# Side chains at a minibinder interface

The target is a secreted protein from Gammaproteobacteria, or possibly one domain of it.

Target sequence: MTAGGIPFTGNGARLSPGRALLCGLALLLCGGEALARQLPSDMLVGFVASAQYPVITLKKPKQSLLRSVLTLGLGKKTVSYSVAPSVRIRTAQNLFIVYGRMPQLKGSFVGLKSDNNGQVKQIWELTEKEALDYVRRPDARFPQ

Starting minibinder: DKLLIIIIKYIETLKAIDELDNLFNQMHDFLKEVAARGEDELSKEDKKEYRKLKQAIKDKIEEVENLIKNLIITIIINA

Structure prediction before any mutation:
């Protein structure tokens, strides 16, 4: 077993490491882009007020107040979107989760991409840096 | 008096929702402020503030969800 050849073990595990796996992912050349995931500028971004399949609800930025009062409070300061059963959800660590885990997105900054029927087919949980970068973009889209 | 209980719970729920909205607005303003400073990344202090606000938002969401559940129960029991 050349496990060793692959840096690890015994003592090896860490060597050359990054080795095996990591570096391998080297790459990373294939996965080089994993580092800087490309977020389409056409996504709708916002903070998640609630998320449970088949609905995800985002907070409207600084929108009109009074309308919220006429509902149980959540509906008008937020916008709800239908989520497709085939939705692909990526965490800030770039891992996929199933739609049953959508509630863990609450309070996070996410980007949504919808299909032609208006159902959300991609949800991206954004890192702090991604959130900052997106808010800075002049073409940023927020819930209306 | 049963209707009054429902109204009181409704008002409590609305207040919590308003507080949640303020937290979201605070986070949004925070990000806009950091972005206006022209920095490409959050500083160590900015990351700490972001995470603090995010946790506050998550806690308040849970509070709001519980209040909504209790409001619904209150309506069912007292209607």
């Amino acid at each position: 077993m050349t496990a060793g050849g692959i840096p690890f073990t015994g003592n090896g595990a860490r060597l050359s490491p990054g080795r095996a796996l990591l570096c391998g992912l080297a790459l990373l050349l294939c996965g080089g882009e994993a580092l800087a995931r490309q977020l389409p500028s056409d996504m709708l971004v916002g903070f998640v007020a609630s998320a449970q399949y088949p609905v995800i609800t985002l907070k409207k930025p600084k929108q009109s107040l009074l309308r919220s009062v006429l509902t149980l409070g959540l509906g008008k300061k937020t916008v709800s979107y239908s989520v497709a059963p085939s939705v692909r959800i990526r965490t800030a660590q770039n891992l996929f989760i199933v739609y049953g885990r959508m509630p863990q997105l609450k309070g996070s900054f996410v980007g949504l991409k919808s299909d032609n029927n208006g159902q959300v087919k991609q949800i991206w949980e954004l890192t702090e840096k991604e959130a900052l970068d997106y808010v800075r973009r002049p073409d940023a889209r927020f819930p209306q | 008096d049963k209707l009054l209980i429902i109204i009181i719970k409704y008002i409590e729920t609305l207040k919590a929702i308003d507080e949640l909205d303020n937290l979201f607005n605070q986070m949004h303003d925070f990000l806009k402020e950091v972005a206006a400073r022209g920095e490409d990344e959050l500083s160590k202090e900015d990351k700490k503030e972001y995470r603090k606000l995010k946790q506050a938002i998550k806690d308040k969401i849970e509070e709001v969800e519980n209040l909504i559940k209790n409001l619904i129960i209150t309506i069912i029991i007292n209607a």

Every structure here is computed, and every verdict on binding comes from a predicted interface, not a measurement.

## The binder's helices and connecting loop

The starting design is the first reference. It has no reliable pose, so its residues have no assignable contacts. Met27Leu + Glu41Trp changes helix 1 and the loop. With this pair, the binder is predicted to grip the target worse. Its pose remains uncertain, leaving no contacts to explain why.

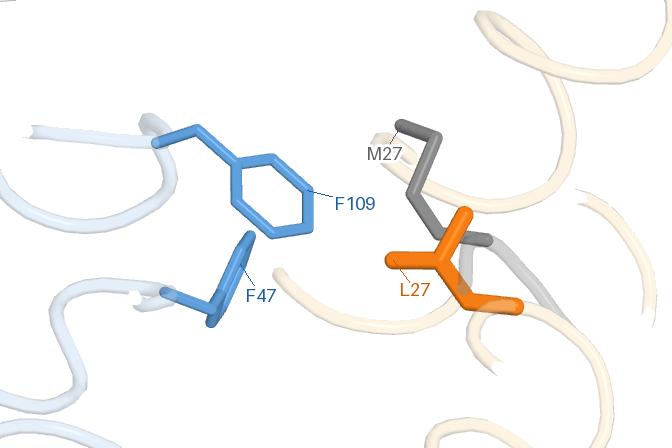
Met27Leu near target Phe47 and Phe109, with the old side chain gray, the new one orange and target residues blue. Throughout, dashed lines are the polar contacts of just the one model drawn; the text follows the consensus of the predictions, so the two can differ.

Tyr50Asn replaces an aromatic ring in helix 2 with a small amide. The expectation is that it weakens binding. Lost packing surface could be responsible, but there is no dependable pose to check.

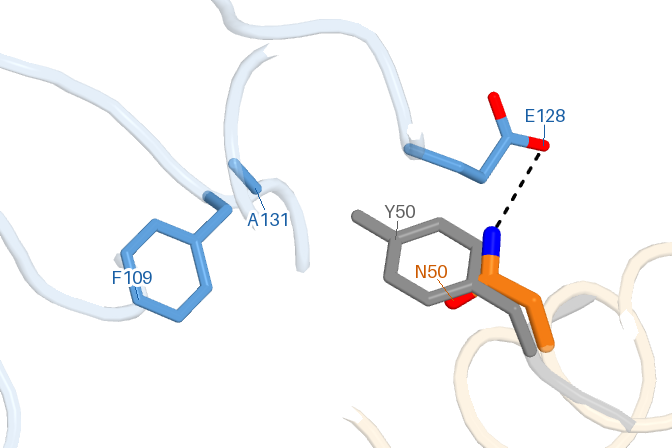
Tyr50Asn with target Phe109, Glu128 and Ala131.

Asp40Val + Lys58Met removes one charge from the loop and another from helix 2. The predicted hold on the target is looser. The binder still finds no definite placement, and neither substitution can be singled out.

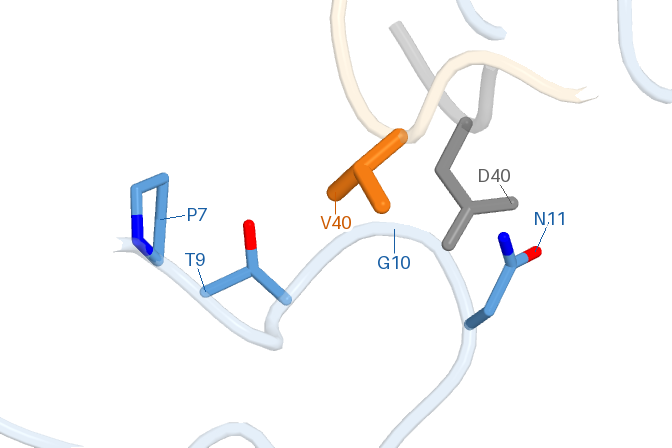
Asp40Val near target Pro7, Thr9 and Asn11, with the old binder overlaid on the new pose.

Ala35Asp puts an acid in helix 1. This variant is modelled as binding more loosely, again without a trustworthy pose.

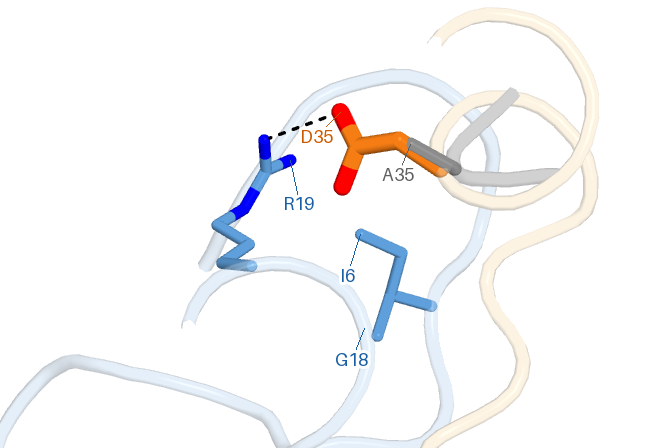
Ala35Asp near target Ile6, Gly18 and Arg19, with the old binder overlaid on the new pose.

Ala35Ile places a branched hydrophobic group at the same position. Following this substitution, the binder is expected to bind more weakly. Its placement stays unresolved.

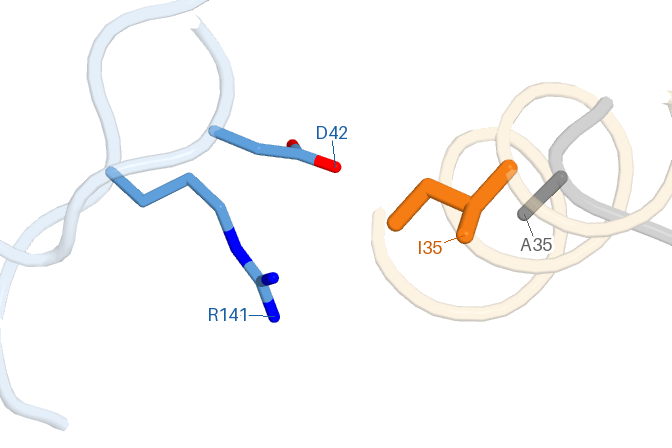
Ala35Ile near target Asp42 and Arg141, with the old binder overlaid on the new pose.

His28Phe + Asn78Leu makes a position in each helix more hydrophobic. The pair does not appreciably alter predicted binding, and the reference stands. Contacts can now be read, however: binder Phe28 rests against target Phe47 and Phe142, while Leu78 has no lasting partner. Aromatic rings pack well together, but here that brings no net gain.

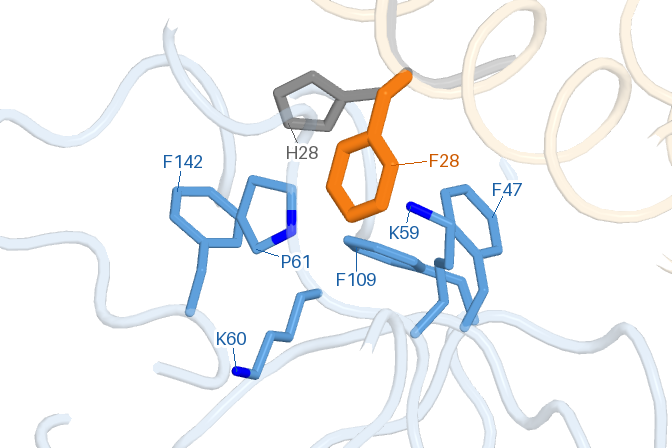
His28Phe with target residues including Phe47, Phe109 and Phe142.

Ala35Gln introduces a neutral polar side chain into helix 1. With it, the computed grip is worse and the pose uncertain. Acidic, hydrophobic and polar replacements all lose to alanine, perhaps because this position benefits from its small size or strong helix preference.

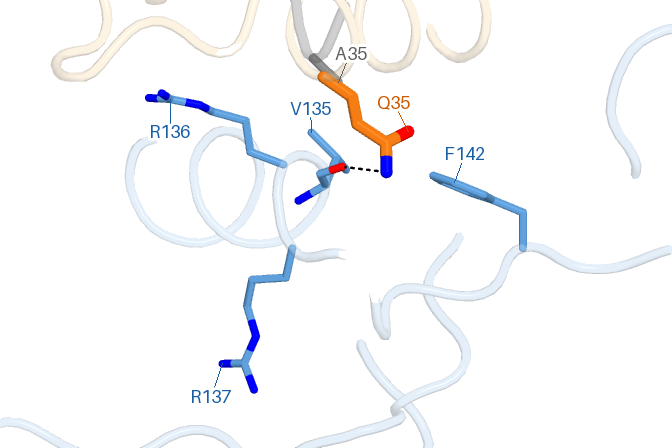
Ala35Gln near target Val135, Arg136 and Phe142, with the old binder overlaid on the new pose.

Glu65Ala removes an acid from helix 2. The prediction is that this weakens binding. No reliable pose emerges to suggest a cause.

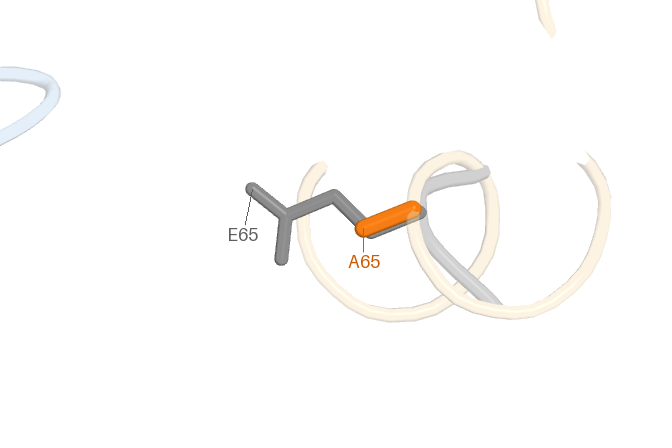
Glu65Ala, with the old binder overlaid on the new pose and no target residue close enough to draw.

## Binder positions 28 and 51

His28Phe + Arg51His pairs the helix 1 phenylalanine with a shorter side chain in helix 2. The predicted hold is tighter, and this variant becomes the reference. Binder Phe28 nestles against target Phe47, Phe109 and Phe142, while binder His51 hydrogen-bonds to target Glu128. A hydrophobic anchor on one helix and a polar contact on the other may together settle the pose. Since Phe28 gave no gain alongside Leu78, its partner substitution seems to matter, but neither is tested alone.

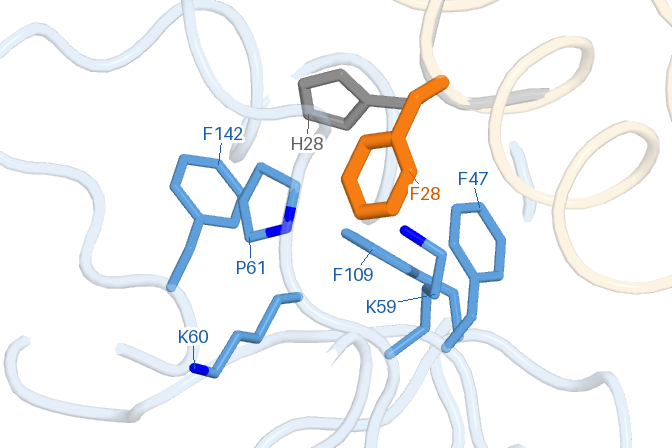
His28Phe with target residues including Phe47, Phe109 and Phe142.

## Contacts with the target's helix and Lys106

Val34Ala + Glu41Pro alters two contacts: binder Val34 lies against target Leu132, and binder Glu41 against target Lys129. The variant is modelled as binding more tightly, and both substitutions carry forward. Ala34 and Pro41 only graze target Leu132, but binder Asp40 gains a salt bridge to target Lys129, while also approaching the like-charged Asp133. Proline may stiffen the loop, or the smaller alanine may let it settle differently; their contributions cannot be separated.

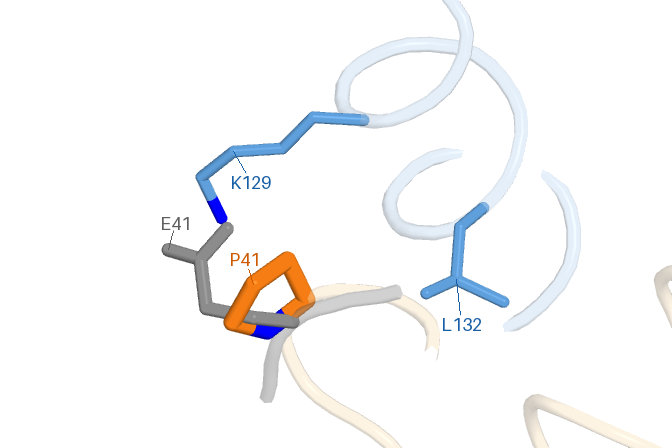
Glu41Pro with target Lys129 and Leu132.

Asp18Leu + Lys58Tyr replaces a helix 1 acid that has no consistent partner and a helix 2 lysine that hydrogen-bonds to the backbone of target Lys106. Following these substitutions, predicted binding is weaker. Leu18 finds no partner either, and Tyr58 leans on target Lys106 without the hydrogen bond. Packing may be a poor exchange for that polar contact, though an exposed leucine could also cost something.

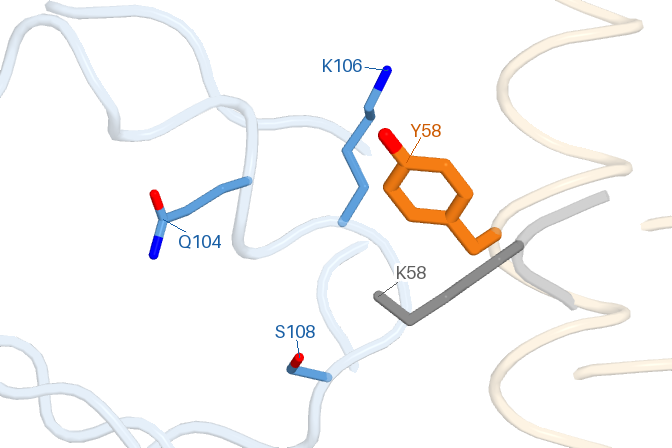
Lys58Tyr with target Gln104, Lys106 and Ser108.

## The hydrophobic face of helix 1

Phe28Trp + Leu31Tyr enlarges two binder residues. In the reference, Phe28 touches target Phe47 and Phe142, and Leu31 touches target Val135. The pair sharply reduces predicted binding. The binder no longer has a reliable pose. Crowding is a plausible cause, as is burial of tyrosine's hydroxyl, but either substitution could be responsible.

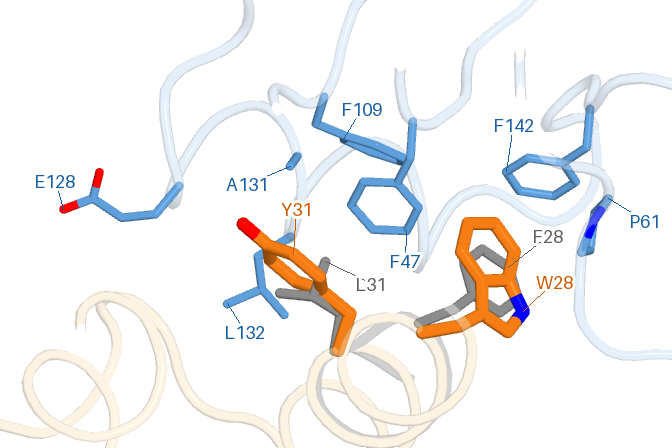
Phe28Trp + Leu31Tyr with target residues including Phe47, Phe109, Leu132 and Phe142.

## Helix 2 positions 56 and 53

Ala56Ile enlarges a residue that makes no regular contact with the target. With it, the binder is predicted to grip better, and it joins the reference. Ile56 has no steady target contact either, so the interface does not explain the gain. Improved packing within the binder is one possibility.

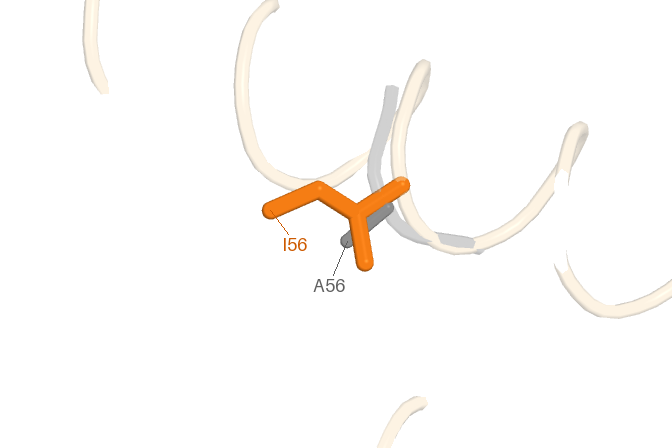
Ala56Ile, with no target residue close enough to draw.

Leu53Arg puts a charge at another position lacking a target partner. The expectation is that it strengthens binding, and it too is kept. Arg53 makes no persistent target contact, but binder Lys47 gains a salt bridge to target Glu128, while binder Glu65 stops packing against target Lys106. The benefit is probably indirect, perhaps a shift in how helix 2 sits.

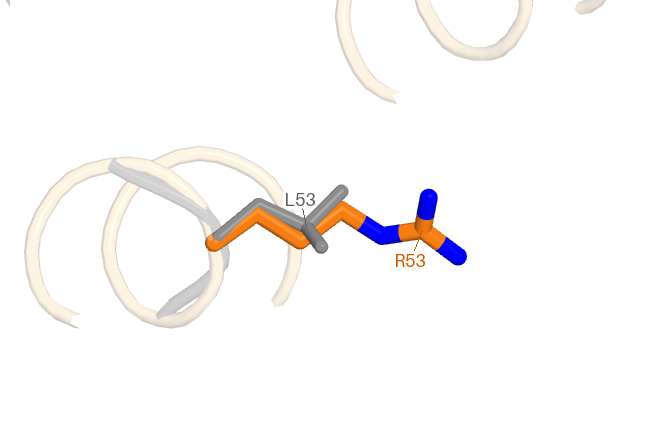
Leu53Arg, with no target residue close enough to draw.

## The loop against the target's helix

Leu42Phe changes a loop residue that rests on target Glu128 and Leu132. The computed hold is looser. Phe42 keeps both partners, and binder Leu31 gains contact with target Phe47, so no lost contact accounts for the result. The rigid ring may simply fit less comfortably than leucine.

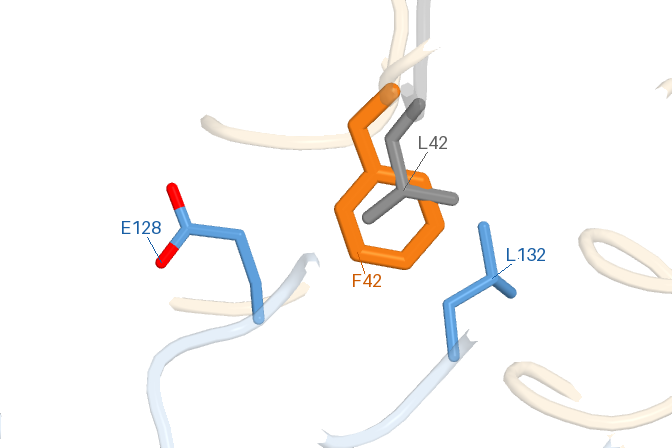
Leu42Phe with target Glu128 and Leu132.

Asp40Glu lengthens the acid that pairs with target Lys129 and sits near target Asp133. This variant is predicted to bind more loosely. Glu40 pairs with target Arg136 instead and remains near Asp133. Binder Leu31 again reaches target Phe47, but binder Lys47 loses its salt bridge to target Glu128. One extra methylene preserves the charge yet seems to redirect it to a less useful partner.

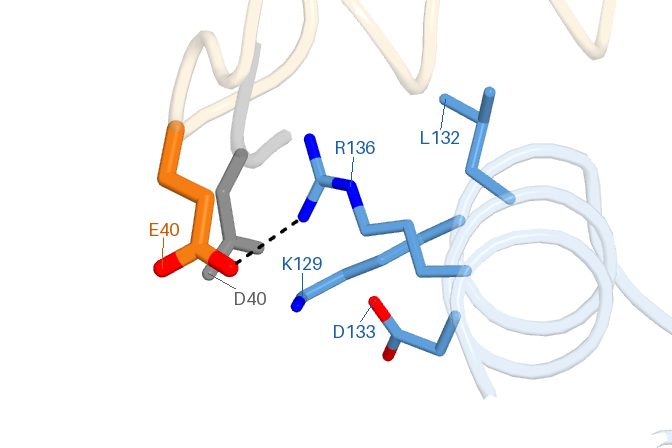
Asp40Glu with target Lys129, Leu132, Asp133 and Arg136.

Asp40Glu + Lys47Arg combines that substitution with a change to the helix 2 lysine, which both packs against target Glu128 and forms a salt bridge with it. Following the pair, the binder is expected to bind more weakly. Glu40 again turns from target Lys129 to Arg136, and Arg47 touches target Glu128 without a salt bridge. Added packing, of binder Leu31 on target Phe47 and binder Glu65 on target Lys106, evidently does not compensate. Because Asp40Glu loses on its own, arginine cannot be assigned the blame.

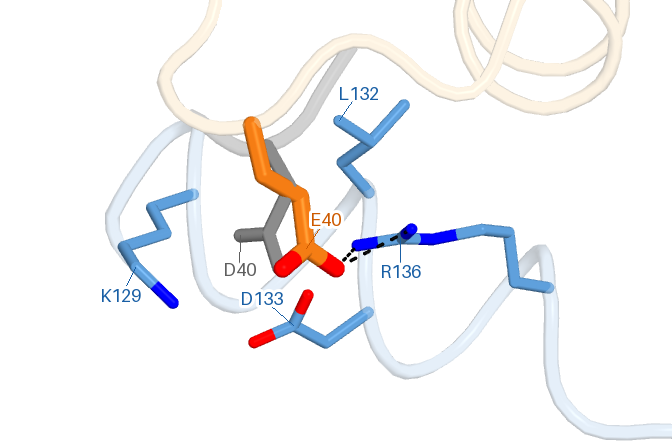
Asp40Glu with target Lys129, Leu132, Asp133 and Arg136.

## What the target wants from a binder

The best design carries His28Phe + Val34Ala + Glu41Pro + Arg51His + Leu53Arg + Ala56Ile. Its predicted binding is far better than that of the start, and its interface is modelled with confidence.

Final minibinder: DKLLIIIIKYIETLKAIDELDNLFNQMFDFLKEAAARGEDPLSKEDKKEYHKRKQIIKDKIEEVENLIKNLIITIIINA

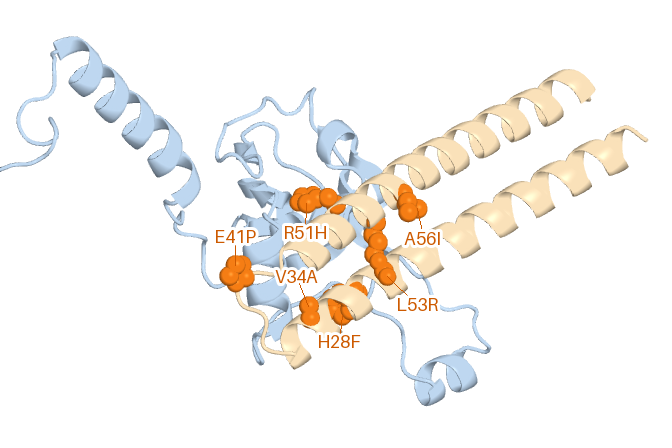
The final complex, with the target pale blue, the binder pale orange and side chains that differ from the start as orange spheres.

The predictions favor a hydrophobic face on helix 1. Binder Phe24, Met27 and Phe28 gather around target Phe47, Phe28 also meets target Val135 and Phe142, and binder Leu31 covers Val135. Nearby, binder Asp18 and Asp21 pair with target Lys77, and Asp21 also with Lys59.

In the loop, they favor a short acid at position 40 for target Lys129 and leucine at 42 against target Glu128 and Leu132. Pro41 is favored together with Ala34.

Along helix 2, the modelled interface is largely polar. Binder Lys47, Tyr50 and His51 surround target Glu128. Binder Lys54 engages target Ser108 and Glu125, Lys58 hydrogen-bonds to the backbone of target Gln104 and Lys106, and Glu65 pairs with Lys106. Many of these contacts are never tested individually. Ile56 and Arg53 are favored despite having no steady target contact.

The predictions argue most strongly against enlarging positions 28 and 31 together. They also disfavor phenylalanine at 42, glutamate at 40 and, in the poorly placed starting design, replacing Ala35, Tyr50 or Glu65 with the residues tried. At this site, fit and reach appear to matter more than added bulk.